# Fitting a nanobody to the loops of galactoside O-acetyltransferase

A polar protein surface is hard to grip, because water already satisfies its hydrogen bonds and a binder must replace those it breaks. This site on galactoside O-acetyltransferase from Bacillota poses that problem: it is mostly loops, with asparagines, serines and charged residues among a few hydrophobic ones.

Target sequence: MIELFYRIIKKILIIFHKILNFGLYKNGVILYGIPKLINRKNINLDHNVRINGNVFIHGDGGVHIGENTTLSYGATIISTGYDVRSWDKNKINKNHKSKSINIGKNVWICANATILPGVNISDEIVVAAGSLVNSDLLESGYIYGGIPAKKLRKFYKG

Starting nanobody: QVQLVESGGGLVQAGGSLRLSCAASGRTSSPVIVAWFRRAPGKEREFVAAIFWSNEGRYYTDSVKGRFTISRDHAKNTVSLQMNSLRPEDTAVYYCAATGRVSLPEERFGSWGQGTRVTVSA

Here is the predicted structure of the unmutated complex.
Amino acid sequence: MIELFYRIIKKILIIFHKILNFGLYKNGVILYGIPKLINRKNINLDHNVRINGNVFIHGDGGVHIGENTTLSYGATIISTGYDVRSWDKNKINKNHKSKSINIGKNVWICANATILPGVNISDEIVVAAGSLVNSDLLESGYIYGGIPAKKLRKFYKG
Amino acid sequence: QVQLVESGGGLVQAGGSLRLSCAASGRTSSPVIVAWFRRAPGKEREFVAAIFWSNEGRYYTDSVKGRFTISRDHAKNTVSLQMNSLRPEDTAVYYCAATGRVSLPEERFGSWGQGTRVTVSA
Repeated sequence: MIELFYRIIKKILIIFHKILNFGLYKNGVILYGIPKLINRKNINLDHNVRINGNVFIHGDGGVHIGENTTLSYGATIISTGYDVRSWDKNKINKNHKSKSINIGKNVWICANATILPGVNISDEIVVAAGSLVNSDLLESGYIYGGIPAKKLRKFYKG
Repeated sequence: QVQLVESGGGLVQAGGSLRLSCAASGRTSSPVIVAWFRRAPGKEREFVAAIFWSNEGRYYTDSVKGRFTISRDHAKNTVSLQMNSLRPEDTAVYYCAATGRVSLPEERFGSWGQGTRVTVSA
């Protein structure tokens, strides 16, 4: 009873969220949970993108997610941060460095993986759970993983 | 469909330099990737270099690394390929291409120029 009630309420909340953010989800995005979004106007989600619960997308640098890509539970996409190269002892400025993130088609960002500013991920890539991606992943058909993420092994022939 | 126009090709001696330029005609939206491909005589077209439009990530085939530089002119919305230390094997027709996908394989590029010829003499 309580489980069914929770699922109904969750679906209602997702519907309202999609209505309030029509421009973002208009391409047929599928939500299994409500993502936390910063600067939504800079986030572009293609057709049939799937977003699970506890997903975070910081859009200040721009984020594009390609068709059929899945963001699993807790996936975190961050397109901005402080520029620490300008920090000095006793003098810290809070200038941001933003760089866009491009994620291709048919990508699987597994649970709790983190994608950092300026990263490009090509089509047909799997990012293993808990991974930190701090550089481009451009060879399709591979699983990448770890902290930082490295090429691990081939999956389906792509 | 947007039309891409290459320029800057020509004849140059080995060790010399050329700068190719790529401009879009009738284009209304930014691409995701702009790339250069080349076709040498008797060979299949091959990837040379790419730039991601939004974050300027740059990629090069191994044979041109350190010699070629792809760049974007934000004011003109053009892409350039600076080719230094040219070799006879760089002789080819160079094509500019664009895609809306985060993908480097040639078949993913939907917009192509007609090509500009580069000849490198020994």

All structures and binding outcomes here are computed, with no measured affinities behind them. Each variant is compared with the parent sequence, the best design so far. Numbering is sequential along each chain and follows no antibody scheme.

## CDR2 and the target's loops

Binder N55 hydrogen-bonds to target N120 and the backbones of S100 and G118, and rests against those last two residues. Is N55->Y predicted to be the better binder?

Result: No, predicted far worse. No reliable binding pose emerges. A bulky ring probably cannot reproduce the small amide's hydrogen bonds.

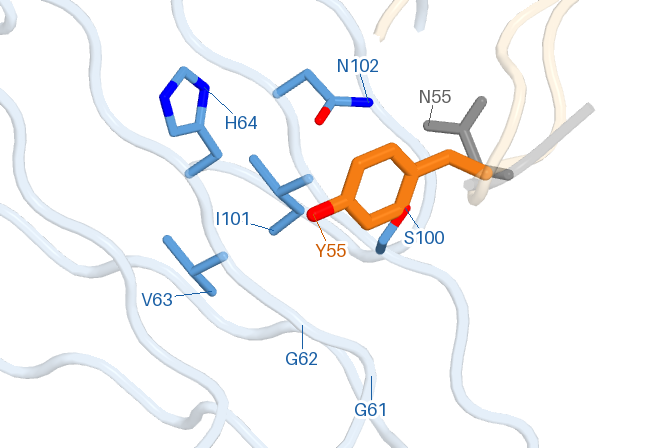
N55->Y overlaid on the parent's pose near target H64, S100 and N102, with the old side chain gray, the new one orange and target residues blue. These views use one predicted model apiece and draw its polar contacts as dashes; the description keeps to bonds found in a majority of the models.

Binder F52 lies against target N120. Does F52->D help or harm binding?

Result: It harms predicted binding, and the nanobody's placement becomes uncertain. A short, charged side chain likely cannot replace the ring's broad packing surface.

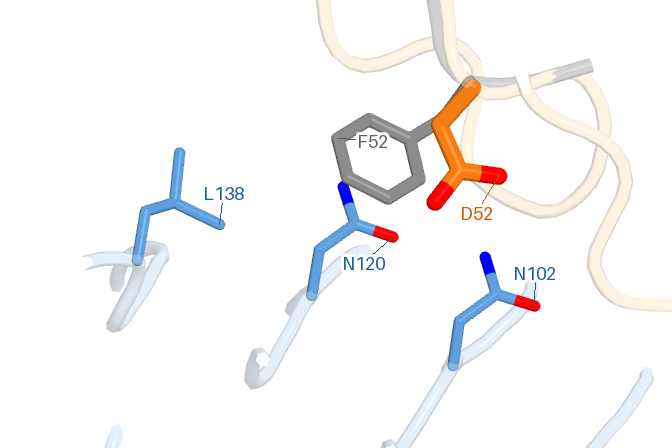
F52->D overlaid on the parent's pose, with target N102, N120 and L138.

## CDR1, beside the interface

Binder I33 makes no lasting contact with the target. Is binding stronger or weaker with I33->V?

Result: Stronger, as modelled, and this becomes the parent. V33 also stays off the target, while a backbone hydrogen bond between binder V102 and target D123 disappears. The contacts do not explain the gain.

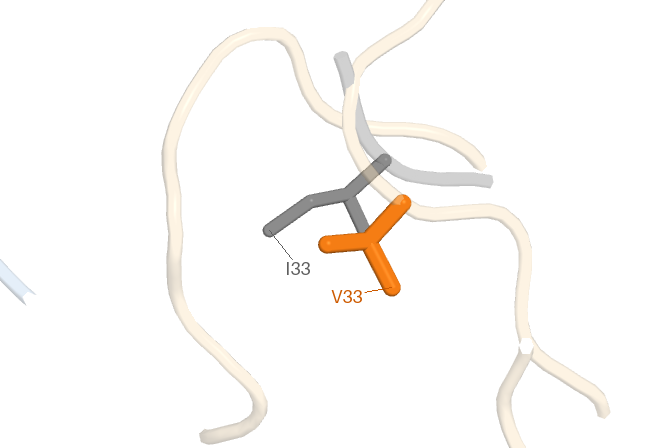
I33->V, with no target residue close enough to draw.

Binder P31 also lacks a steady target partner. Is P31->I predicted to bind better?

Result: Yes, predicted better, and the swap is kept. I31 gains no steady contact, and binder N55 loses its backbone's hydrogen bond to target S100. Removing proline may let CDR1 settle differently, though that is conjecture.

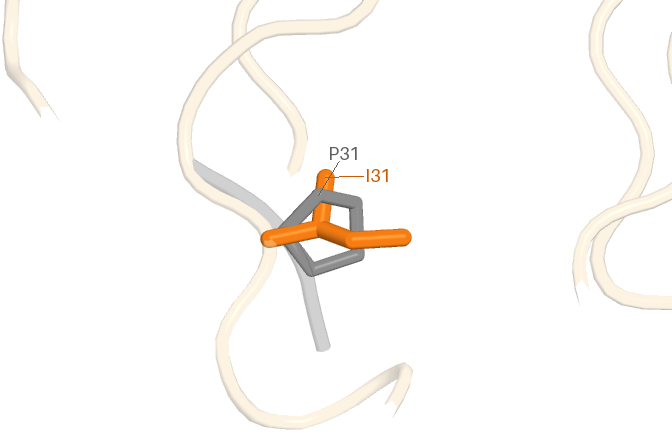
P31->I, with no target residue within drawing range.

## Across the binding loops

In the current parent, binder N55 bonds to target S100, G118 and N120. Binder Y59 hydrogen-bonds to target D136 and leans on both it and L138, while binder R101 forms a salt bridge with target D123, near target K105. Do N55->D, Y59->H and R101->L together help or harm?

Result: They greatly harm predicted binding, leaving no dependable pose. The swaps remove an amide donor, a hydroxyl and a positive charge, so the blame cannot be assigned to one.

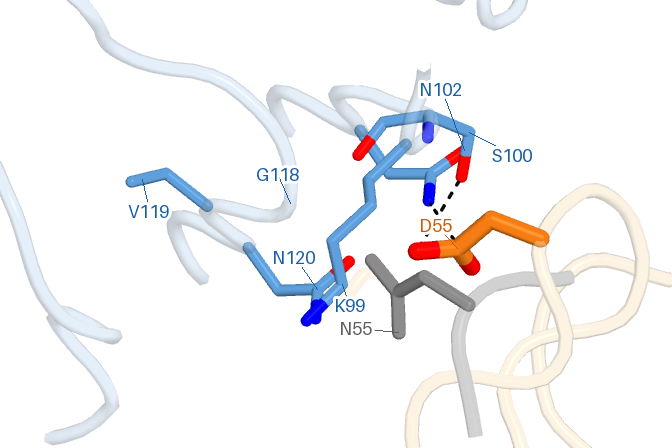
N55->D, with target S100, G118 and N120.

Binder S54 hydrogen-bonds to target S100 and N102, whereas binder T28 and P105 have no regular target contacts. Is binding stronger or weaker with T28->I, S54->N and P105->K?

Result: Predicted stronger, and all three join the parent. N54 nestles against target S100, bonds to it through its own backbone and keeps a bond to N102. Binder I28 and K105 stay clear of the target, and binder V102 loses its packing against target G104. The added packing at 54 might contribute, but no swap is isolated.

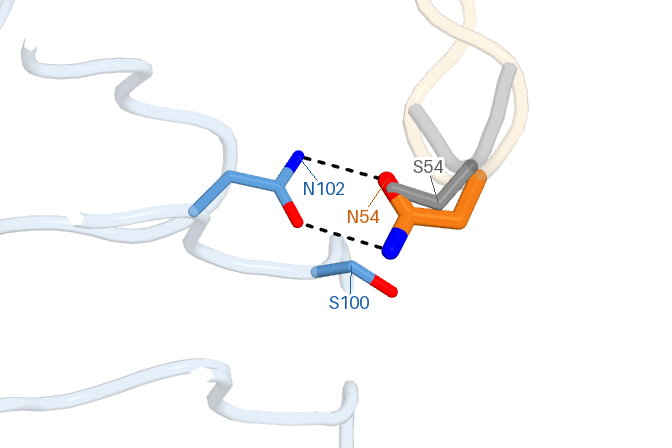
S54->N, with target S100 and N102.

Binder V32 has no persistent target contact. Is V32->T predicted to be an improvement?

Result: No, predicted comparable, so valine stays. The similarly sized threonine only grazes target N102, apparently too lightly to matter.

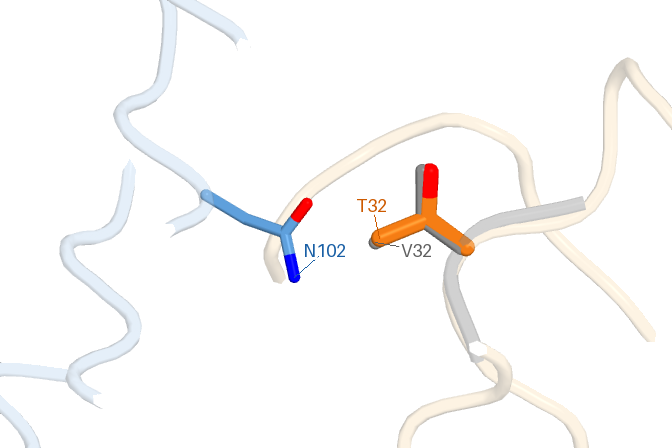
V32->T beside target N102.

## The surface around target N120 and L138

Binder F52 still rests on target N120. Does F52->Q help or harm?

Result: It harms computed binding severely, and no convincing pose is found. An amide could in principle pair with asparagine, but the phenyl ring seems to suit this spot better.

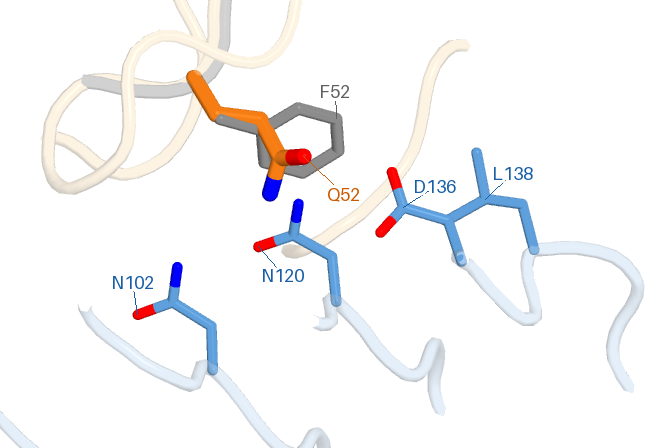
F52->Q overlaid on the parent's pose, with target N102, N120, D136 and L138.

Binder V102 sits among target N102, N120, I121 and S122, its backbone hydrogen-bonded to S122. Is binding stronger or weaker with V102->L?

Result: Much weaker in the prediction, with no settled pose. Leucine is also hydrophobic but reaches farther and branches later, which suggests that shape matters here.

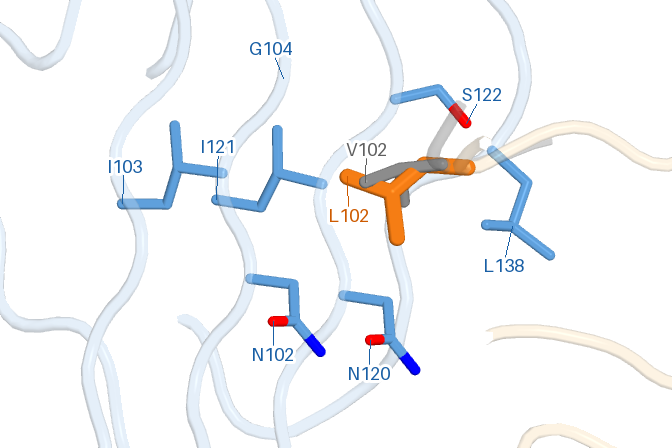
V102->L, with target N102, N120, I121 and S122.

Binder Y59 touches target D136 and L138 and hydrogen-bonds to the aspartate. Is Y59->W predicted to bind better?

Result: No, predicted far worse. W59 keeps only the L138 contact. Binder N54 trades its packing on target S100 and bond to N102 for bonds to N120 and the S100 and G118 backbones, while binder N55 loses its bond to the S100 backbone. Tyrosine's hydroxyl probably suits the carboxylate, and the larger ring may displace CDR2.

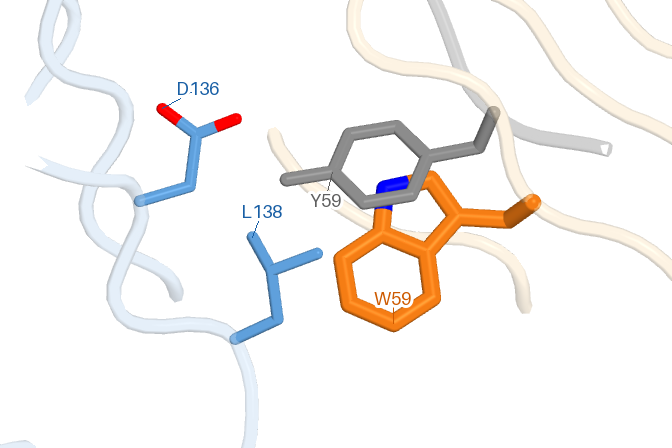
Y59->W, with target D136 and L138.

## CDR3 and the tip of CDR2

Binder N54 bonds to target S100 and N102, binder R101 pairs with target D123 while lying against K105, and binder L104 touches target L138. Do N54->H, R101->Q and L104->Y help or harm?

Result: They do great harm to predicted binding. H54 now meets target H64, Q101 touches D123 without a salt bridge, and Y104 retains L138. Binder N55 also stops packing against target G118. Lost charge pairing and a shifted CDR2 are plausible causes that this variant cannot separate.

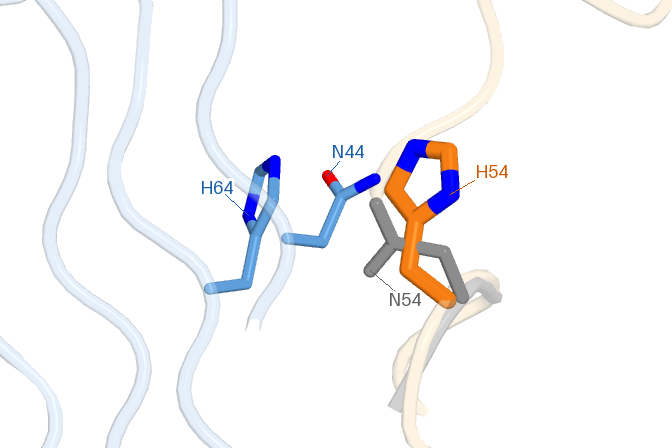
N54->H, with the parent overlaid on the variant's pose near target N44 and H64.

Binder R101 reaches target D123 despite lying against the like-charged target K105. Is binding stronger or weaker with R101->K?

Result: Predicted weaker. Lysine stays near the target's positive charge but loses both the salt bridge and the packing. Arginine's longer reach and flat guanidinium group seem to supply what charge alone cannot.

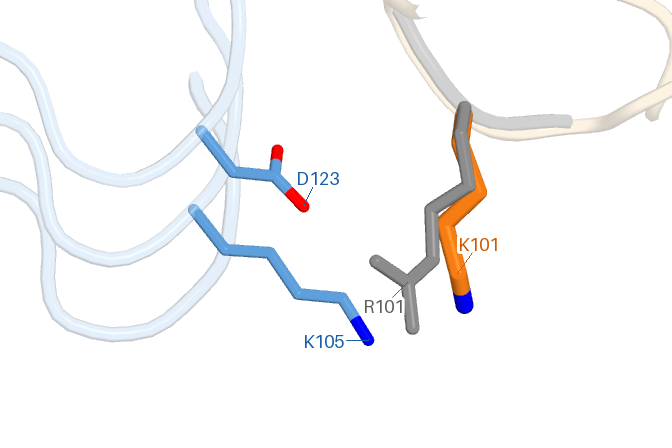
R101->K, with target K105 and D123.

Binder N54 rests on target S100 and bonds to it and N102. Is N54->D predicted to be the better binder?

Result: No, predicted about equal, and the parent keeps asparagine. D54 merely brushes both residues, suggesting that those hydrogen bonds are dispensable.

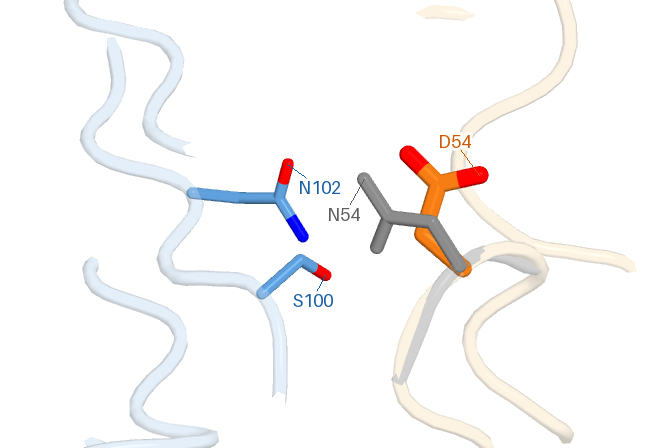
N54->D, with target S100 and N102.

## Where CDR2 and CDR3 meet the target

Binder F52 covers target N120. Does adding a hydroxyl through F52->Y help or harm?

Result: It sharply harms modelled binding, leaving no trustworthy pose. Aromaticity alone appears insufficient. Aspartate, glutamine and tyrosine all add polar atoms, which may be costly to bury here.

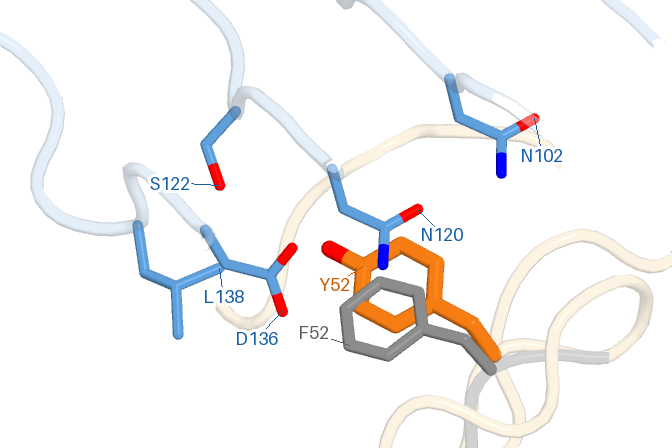
F52->Y, with target N102, N120, S122, D136 and L138.

Binder N54 engages target S100 and N102, while binder R58 and K105 have no stable target partners. Is binding stronger or weaker with N54->S, R58->T and K105->P?

Result: Predicted weaker. S54 bonds to both target residues but lacks the packing on S100, and T58 and P105 make no steady contact. Two swaps restore starting residues, which hints that binder N54 or K105 is useful, but R58->T could also be responsible.

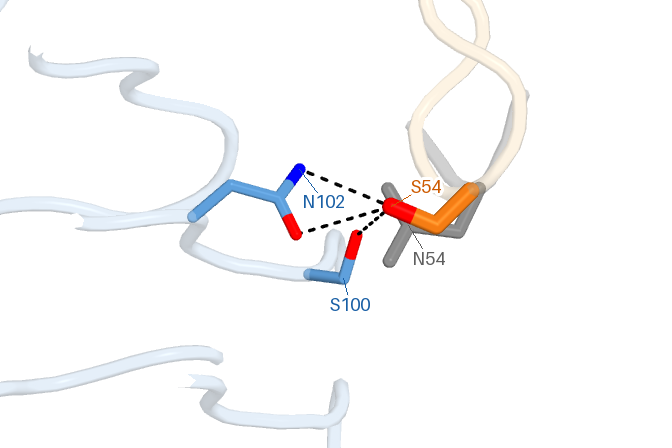
N54->S, with target S100 and N102.

Binder V102 fits against target N102, N120, I121 and S122. Is V102->Q predicted to bind better?

Result: No, predicted far worse, and the complex has no well-defined arrangement. Glutamine, like leucine, is longer than valine, so crowding could explain both outcomes.

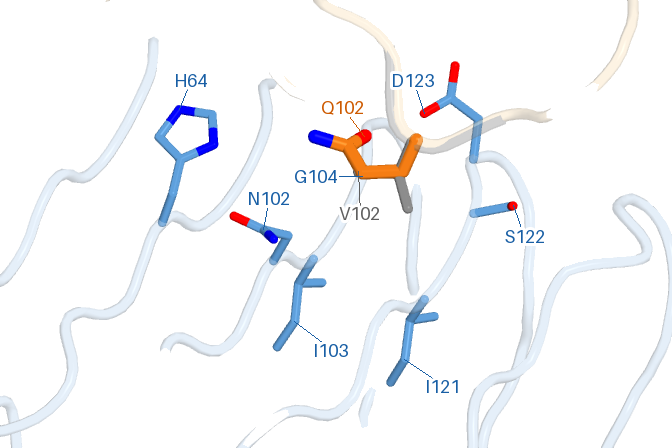
V102->Q overlaid on the parent's pose, with target N102, I121, S122 and D123.

Binder F52 contacts target N120, binder Y59 contacts D136 and L138, and binder V102 contacts N102 and N120 through S122. Do F52->Y, Y59->K and V102->D help or harm?

Result: They badly harm predicted binding, and no pose can be assigned with confidence. F52->Y is very damaging alone, so the effects of the two new charges remain unknown.

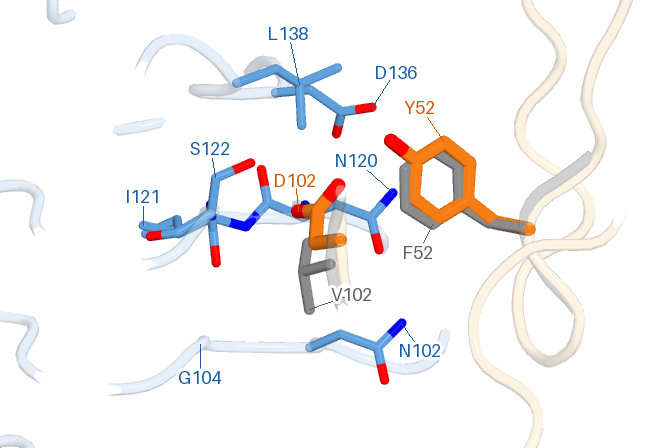
V102->D and F52->Y overlaid on the parent's pose, with target N102, N120, S122, D136 and L138.

## The whole interface

The best design carries T28->I, P31->I, I33->V, S54->N and P105->K. It is predicted to bind far better than the start, with a confidently modelled interface.

Final sequence: QVQLVESGGGLVQAGGSLRLSCAASGRISSIVVVAWFRRAPGKEREFVAAIFWNNEGRYYTDSVKGRFTISRDHAKNTVSLQMNSLRPEDTAVYYCAATGRVSLKEERFGSWGQGTRVTVSA

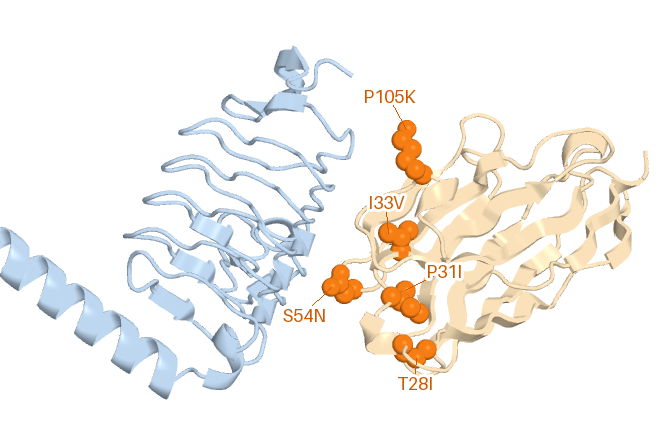
The final complex, with the target pale blue, the binder pale orange and side chains that differ from the start as orange spheres.

The predictions favor two closely fitted nonpolar side chains on the binder: phenylalanine at 52 against target N120, and compact valine at 102 against target N102 and N120 through S122. Around them, they favor specific polar partners: binder N55 for target N120 and the nearby backbone, binder Y59 for target D136 and L138, and binder R101 for target D123. Binder L104 also touches L138 but is never varied alone.

Binder position 54 accepts asparagine or aspartate about equally, as 32 does valine or threonine. Isoleucine at 31 and valine at 33 improve predicted binding without steady target contact, so residues beside the interface deserve attention too.

The predictions disfavor polar groups at 52, longer side chains at 102, tyrosine at 55, tryptophan at 59 and lysine at 101. At this site, even a conservative swap can cost much of the predicted binding.